# Side-chain swaps in a minibinder against GroES

The target is the bacterial co-chaperonin GroES.

Target sequence: MKFSPLHDRILVKPVDAETKTKGGIIIPDTAQEKPMQADVVAVGKGRRLEDGRLVPIGVKVGDRILYGKWSGTEVKLAGVDHVILKEEDLFGVVG

Starting binder sequence: SYLSLDEAIRELRRIIAIAARDAAEGMRLFRRIEAESLGNFTPEEIERIMEEINKGFNENAMLDDSPIAQAFDRFKKEVFRRLFRLEARLRRQQ

Predicted structure:
Amino acid sequence: MKFSPLHDRILVKPVDAETKTKGGIIIPDTAQEKPMQADVVAVGKGRRLEDGRLVPIGVKVGDRILYGKWSGTEVKLAGVDHVILKEEDLFGVVG
Amino acid sequence: SYLSLDEAIRELRRIIAIAARDAAEGMRLFRRIEAESLGNFTPEEIERIMEEINKGFNENAMLDDSPIAQAFDRFKKEVFRRLFRLEARLRRQQ
Repeated sequence: MKFSPLHDRILVKPVDAETKTKGGIIIPDTAQEKPMQADVVAVGKGRRLEDGRLVPIGVKVGDRILYGKWSGTEVKLAGVDHVILKEEDLFGVVG
Repeated sequence: SYLSLDEAIRELRRIIAIAARDAAEGMRLFRRIEAESLGNFTPEEIERIMEEINKGFNENAMLDDSPIAQAFDRFKKEVFRRLFRLEARLRRQQ
């Protein structure tokens, strides 16, 4: 791994089957954004508060997370598609 | 007159570049094209639009926490929220 996210950023690798399947996830009409799954490959040190305290990222390398399809910034690292997300853009950790 | 899919993508990418410098102006321009043209596309074309303009957002991405970067991020989130809702509405009408 050559990339280290700063602050509250998280590097994830989208799960191929679900990121490529148009009809593989049933999305309710009220959804605000299509949910996607990805694996966490790197995490930043955390969010620094105004008083200087560091709040660590609430996920760890190896976690599977749910995020919005158009959240974050897409990057290629060694020819492999990744996404840089902010912690706030995660919907949650998938079991 | 109606925009073709390619014309809409080009206009939206121009709007995104403007929004990177001035998010309020970008949003005003986006709302205009949304009202005038975007309802005329199929859900599949709206999905294509989202894919293509995401490239524009990536090209203009700011990874810091400056006020300009935060405003651009809010602009991006609102644009995709509106397009996703539009796509969903159009699919129900098919």

All structures and all effects of sequence changes described here are computed predictions, not measurements.

## Trial 1: R81L

R81L leaves predicted target engagement comparable to that of the baseline, the best design so far, which here is the starting sequence. In binder helix 4, Arg81 only grazes target Gln32, whereas leucine rests against it. The closer contact brings no clear benefit, so arginine stays.

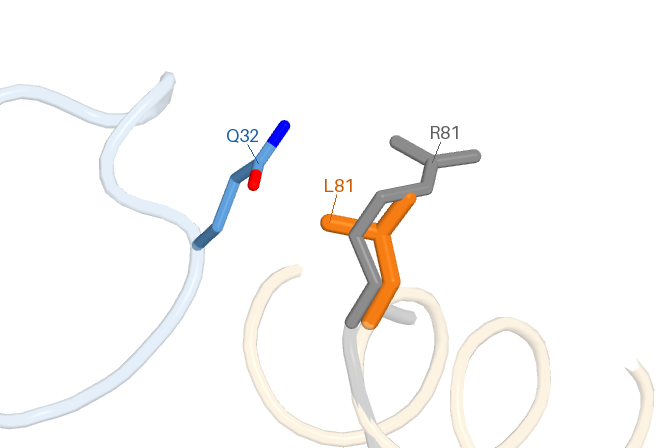
R81L beside target Gln32, with the old side chain in gray, the new one in orange and the target in blue. In every panel, a dashed line is a polar contact in that particular model; the text goes by what most predictions agree on, which may be fewer bonds.

## Trial 2: N54Q

The N54Q variant's predicted affinity seems about the same as the baseline's. Asn54, in binder helix 3, lies against target Trp70 and hydrogen-bonds to target Glu74. The longer glutamine keeps the tryptophan contact but bonds to the backbone of target Gly72 instead. One hydrogen bond apparently substitutes for another, and Asn54 stays.

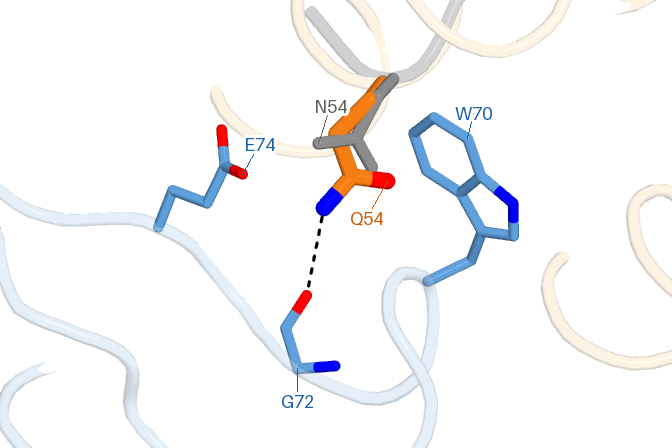
N54Q with target Trp70, Gly72 and Glu74.

## Trial 3: N58Y

The N58Y swap is predicted to hurt binding and is dropped. Asn58, in binder helix 3, sits against target Glu74 and hydrogen-bonds to its backbone. With tyrosine, the binder cannot be placed reliably. A small amide probably fits against this target strand in a way that a bulky ring cannot.

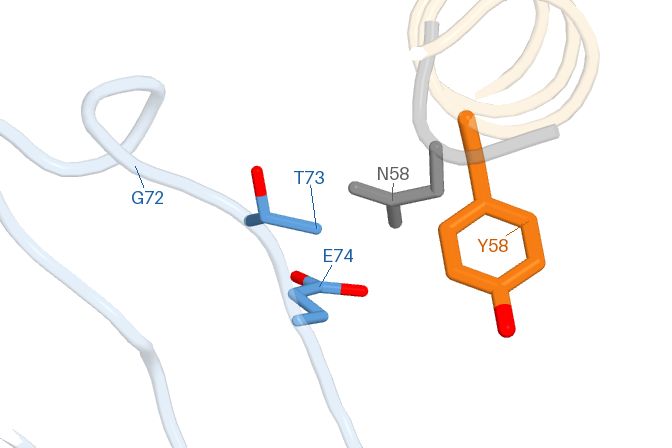
N58Y with target Gly72, Thr73 and Glu74.

## Trial 4: M50F

With M50F, modelled engagement is comparable to the baseline's. Both side chains reach from binder helix 3 to target Trp70. Elsewhere, binder Asp65 gains contact with target His7 and binder Phe84 with Trp70, while binder Lys77 nears the like charge of target Lys86. These shifts may offset one another, and Met50 remains.

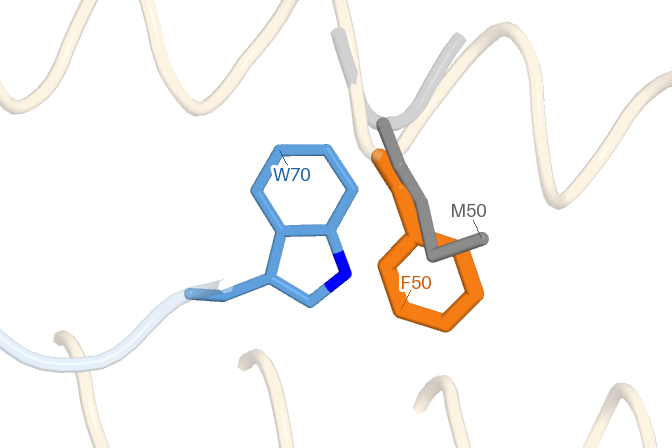
M50F with target Trp70.

## Trial 5: D64L and K77S

The variant carrying D64L and K77S has lower predicted affinity than the baseline and is discarded. Binder loop residue Asp64 only brushes target Arg9, while Lys77 in helix 4 forms salt bridges with target Glu88 and Asp89. The variant has no dependable binding geometry. Losing those bridges is a plausible cause, but neither swap is tested alone.

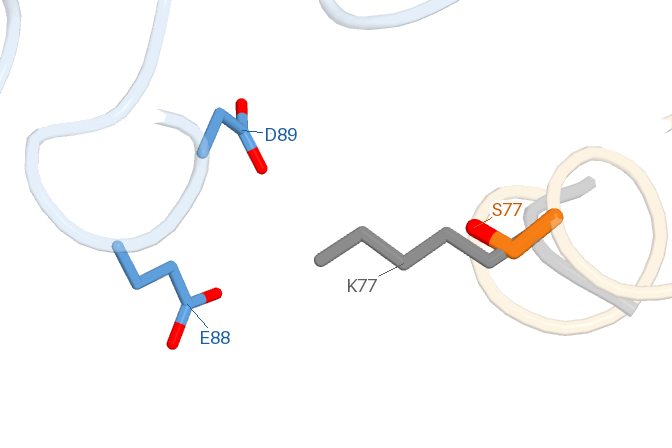
K77S with target Glu88 and Asp89.

## Trial 6: E51I

The E51I swap is predicted to be neutral for binding and is not kept. Isoleucine, like the glutamate it replaces in binder helix 3, leans on target Trp70, and binder Arg81 now settles against target Gln32. The negative charge at position 51 appears dispensable.

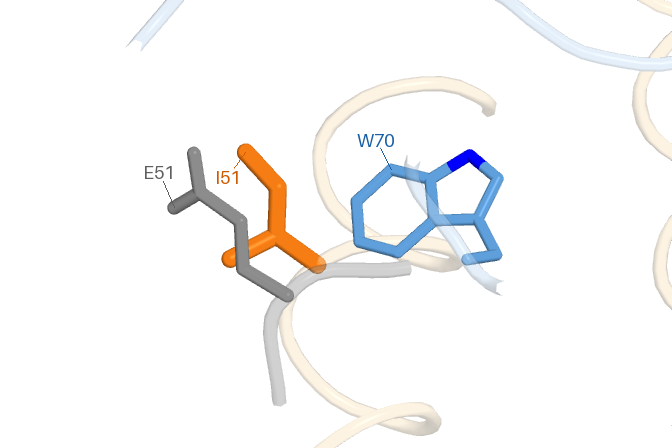
E51I with target Trp70.

## Trial 7: R92E

R92E leaves computed engagement level with the baseline, which stands. Arg92, late in binder helix 4, scarcely reaches target Asp29, and glutamate makes no lasting target contact. This position is probably too peripheral for a charge reversal to matter.

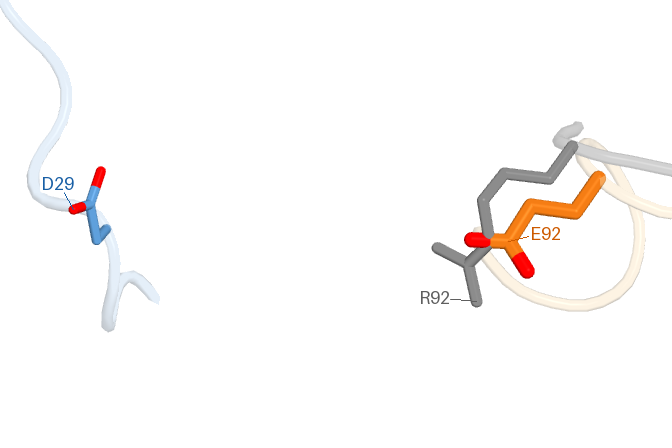
R92E with target Asp29.

## Trial 8: K76Y

The K76Y variant's expected affinity is far below the baseline's, so lysine stays. From binder helix 4, Lys76 hydrogen-bonds to the backbone of target Trp70 and Gly72. The tyrosine variant yields no trustworthy complex, perhaps because its long, rigid ring cannot fit against this target loop.

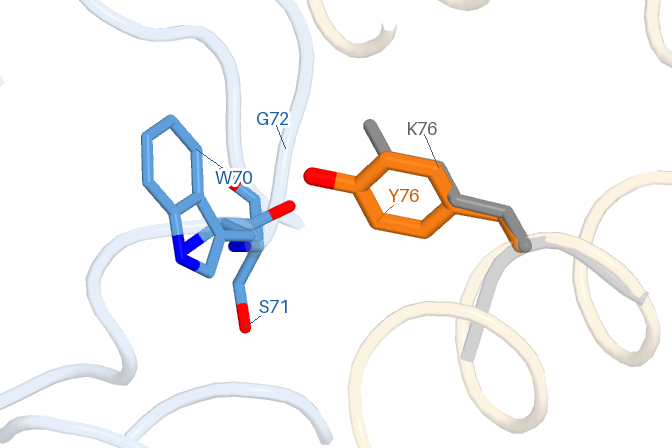
K76Y laid onto the earlier design's pose, with target Trp70, Ser71 and Gly72.

## Trial 9: M50G and N54D

Together, M50G and N54D are predicted to hurt binding severely, and both are dropped. Binder Met50 and Asn54 both touch target Trp70, and Asn54 also bonds to target Glu74; the variant's placement is uncertain. Glycine removes a packing side chain and may loosen the helix, while aspartate may repel Glu74. Either or both could be responsible.

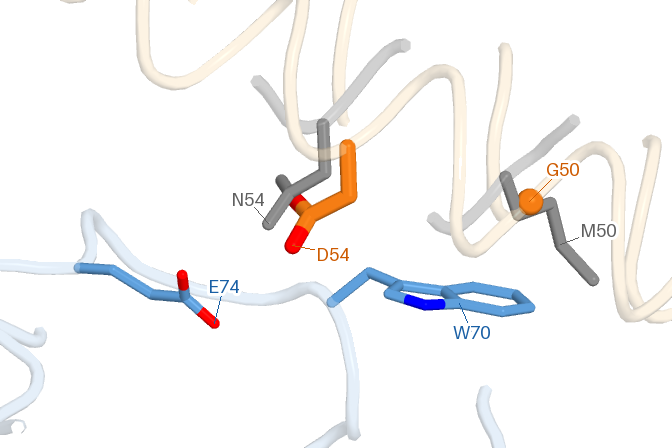
M50G and N54D with target Trp70 and Glu74.

## Trial 10: N58K and F80L

With N58K and F80L, predicted engagement falls far below the baseline's, and neither is kept. The pair alters binder Asn58, which bonds to the backbone of target Glu74, and Phe80 in binder helix 4, which presses on target Trp70. No reliable arrangement emerges, and the loss cannot be assigned to one swap.

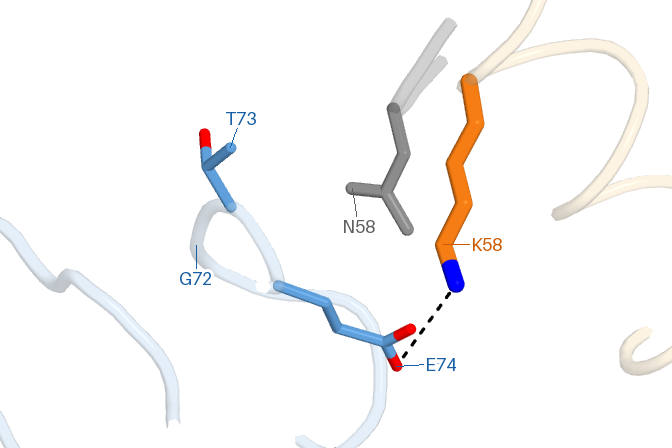
N58K with target Gly72, Thr73 and Glu74.

## Trial 11: N58F and K77E

The variant with N58F and K77E has much lower computed affinity than the baseline and is set aside. Its contacts cannot be read with confidence. Chemistry suggests two possible penalties: phenylalanine cannot make binder Asn58's side-chain hydrogen bond, and glutamate puts a negative charge where binder Lys77 pairs with target Glu88 and Asp89.

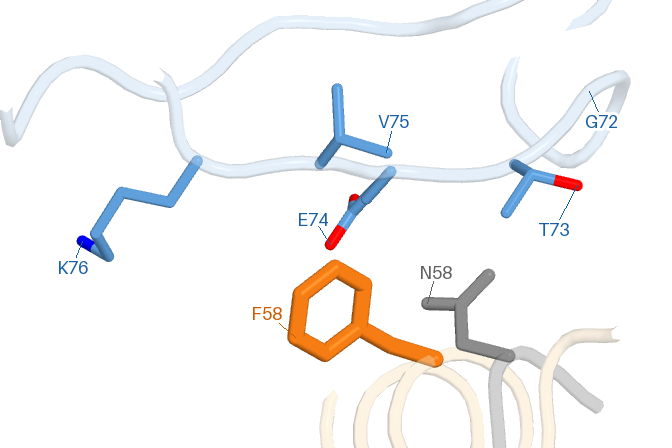
N58F with the target stretch from Gly72 to Lys76.

## Trial 12: E51D

The E51D swap is expected to be neutral for binding. Binder Asp51 preserves the contact with target Trp70 and adds a salt bridge to target Lys69, already a partner of binder Glu47. Exposed salt bridges often add little because water competes for the charges, which may apply here. Glu51 stays.

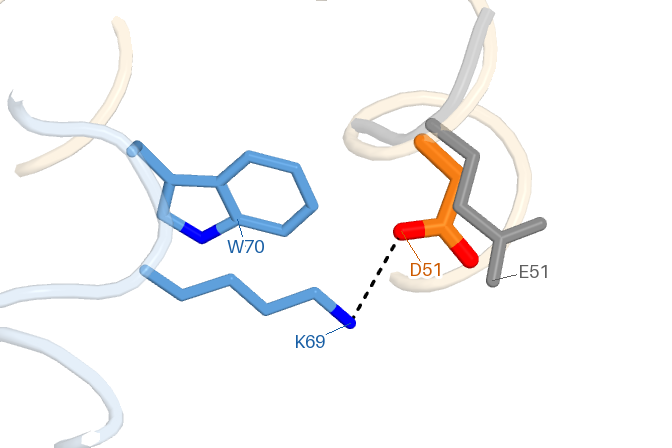
E51D with target Lys69 and Trp70.

## Trial 13: E51T

Modelled engagement with E51T is similar to the baseline's, and the swap is not adopted. The shorter threonine gives up most of binder Glu51's contact with target Trp70. Alongside the isoleucine and aspartate results, this suggests that position 51 contributes little.

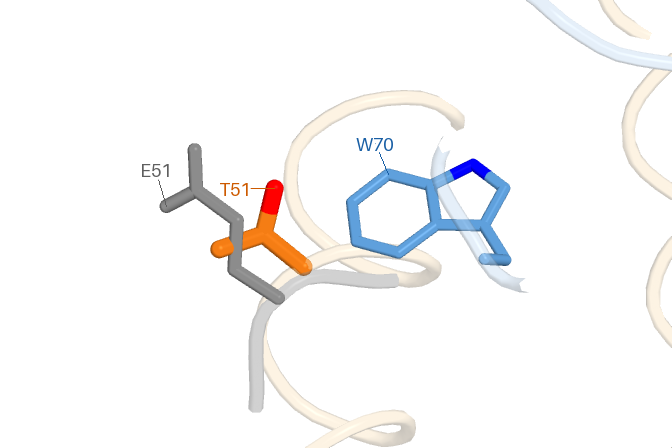
E51T with target Trp70.

## Trial 14: N54E

The N54E variant's predicted affinity is far lower than the baseline's, so it is discarded. Binder Asn54 contacts target Trp70 and Glu74, but glutamate leaves the complex poorly defined. Because the similarly sized glutamine is tolerated, repulsion from Glu74 is a likelier cause than length.

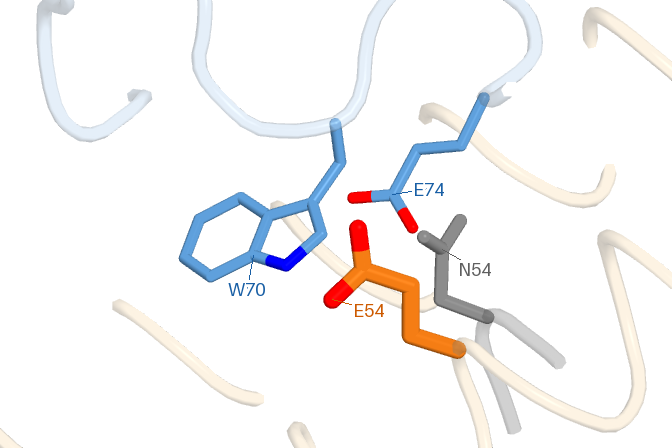
N54E with target Trp70 and Glu74.

## Trial 15: R13A and K76H

Together, R13A and K76H are predicted to help binding, and both enter the baseline. Position 13, in binder helix 1, has no persistent target contact before or after. Binder His76 keeps the hydrogen bond to the backbone of target Trp70 but loses the one to Gly72. The contacts do not explain the gain, and neither swap can take sole credit.

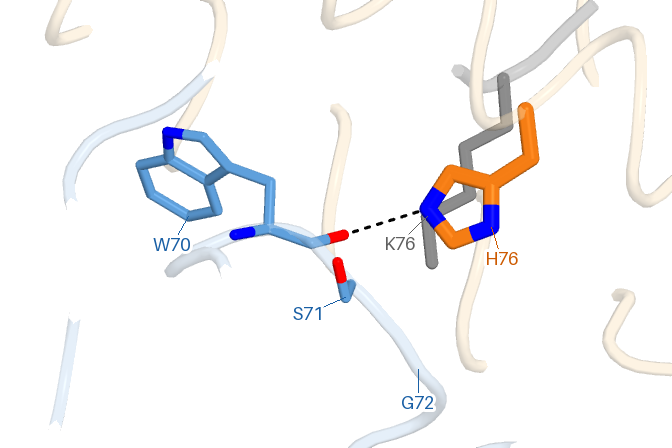
K76H with target Trp70, Ser71 and Gly72.

## Trial 16: M50L

M50L reduces computed engagement relative to the new baseline, so methionine stays. Leucine still touches target Trp70, and binder Asp65 and Phe84 gain contacts with target His7 and Trp70, respectively. None of this accounts for the loss. Leucine's branched shape may suit the tryptophan less well than flexible methionine or flat phenylalanine does.

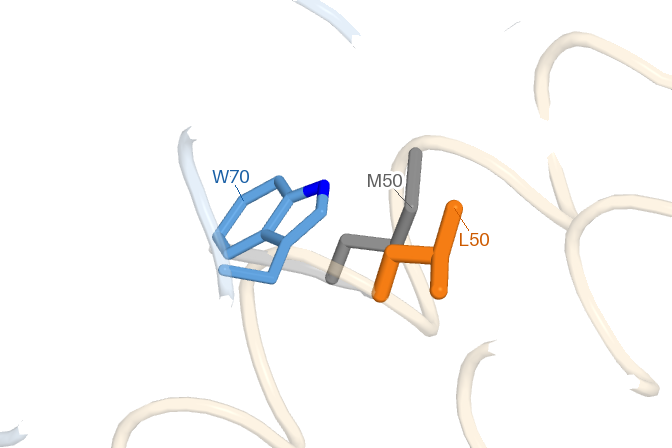
M50L with target Trp70.

## Trial 17: F84T

The F84T variant's predicted affinity is higher than the baseline's, and the swap is carried forward. In binder helix 4, Phe84 lies across target Ala31, Gln32, Glu33 and Lys34. Threonine touches only Ala31 and Gln32, while binder Lys77 regains a salt bridge with target Glu88. A small polar residue may sit more comfortably beside this largely polar stretch.

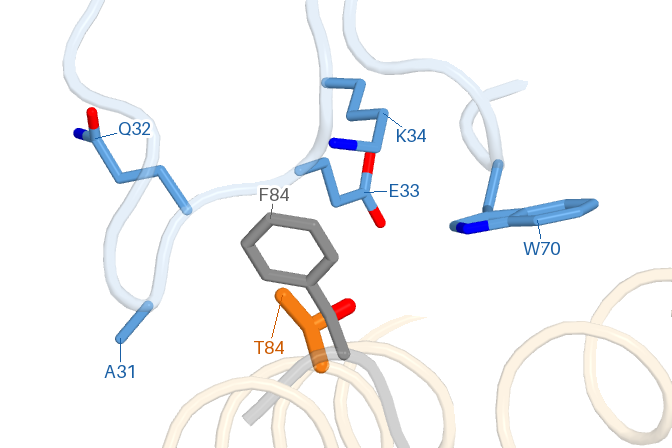
F84T with target Ala31 through Lys34 and Trp70.

## Trial 18: A13R and H76K

The reversions A13R and H76K are together predicted to be neutral for binding, so Ala13 and His76 stay. Binder Arg13 makes no stable target contact, Lys76 recovers its bond to the backbone of target Gly72, and binder Ala88 meets target Ala31. The advantage seen in trial 15 is not evident with Thr84 present, so it may depend on context.

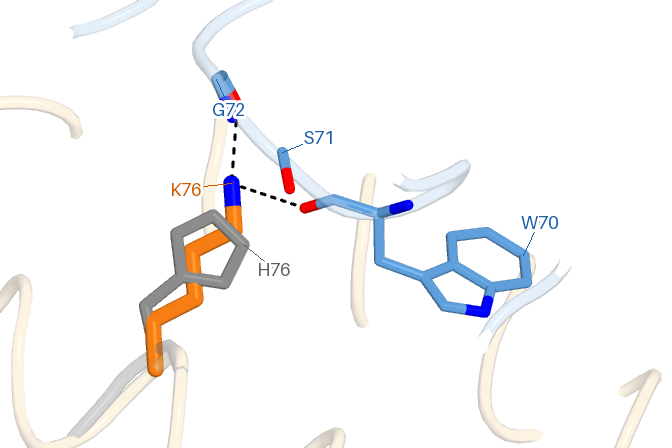
H76K with target Trp70, Ser71 and Gly72.

## Trial 19: N54K

N54K improves predicted engagement over the baseline and is kept. Binder Lys54 still lies against target Trp70, adds a hydrogen bond to the backbone of target Gly72, and replaces the hydrogen bond to target Glu74 with a salt bridge. Glutamine also reaches Gly72 without a gain, and glutamate fares far worse, so the positive charge probably makes the difference.

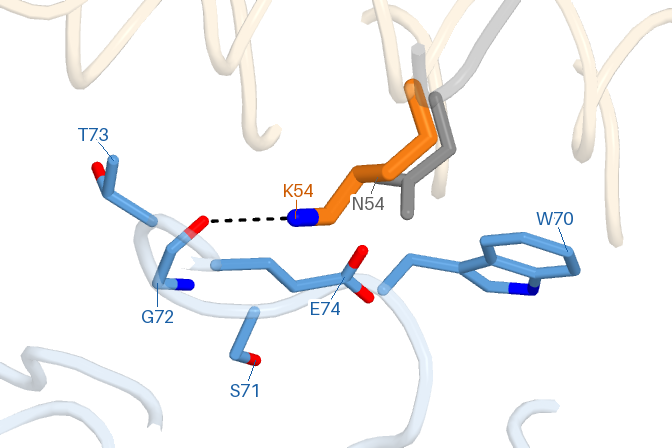
N54K with the target stretch from Trp70 to Glu74.

## The final design

The best design carries R13A, N54K, K76H and F84T, and its predicted binding is far better than the starting design's, with a confidently modelled interface.

Final binder sequence: SYLSLDEAIRELARIIAIAARDAAEGMRLFRRIEAESLGNFTPEEIERIMEEIKKGFNENAMLDDSPIAQAFDRFHKEVFRRLTRLEARLRRQQ

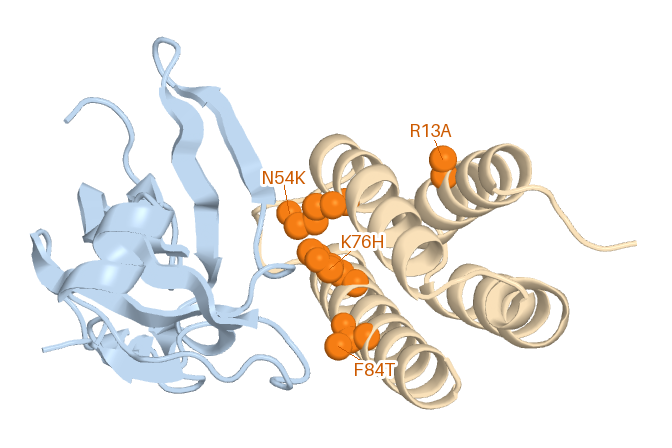
The final complex, with the target in pale blue, the binder in pale orange and the side chains changed by R13A, N54K, K76H and F84T as orange spheres.

## What this target wants from a binder

The predictions favor surrounding target Trp70 with binder Met50, Phe80 and the carbon chain of Lys54. Binder position 50 accepts phenylalanine but does worse with leucine. Facing target Glu74, the predictions favor a positive charge at binder position 54 and a small amide at 58; avoid an acid at the former and tyrosine at the latter. Binder position 76 suits histidine or lysine, which bond to the target loop's backbone, but not tyrosine.

Salt bridges complete the modelled interface, joining binder Glu47, Asp65 and Asp73 to target Lys69, Arg9 and Lys86, respectively, though none is probed by a swap. Binder Lys77, opposite target Glu88 and Asp89, seems best left positive, although it is changed only in paired swaps. Threonine is favored over phenylalanine at binder position 84, while the swaps tried at 51, 81 and 92 make little predicted difference.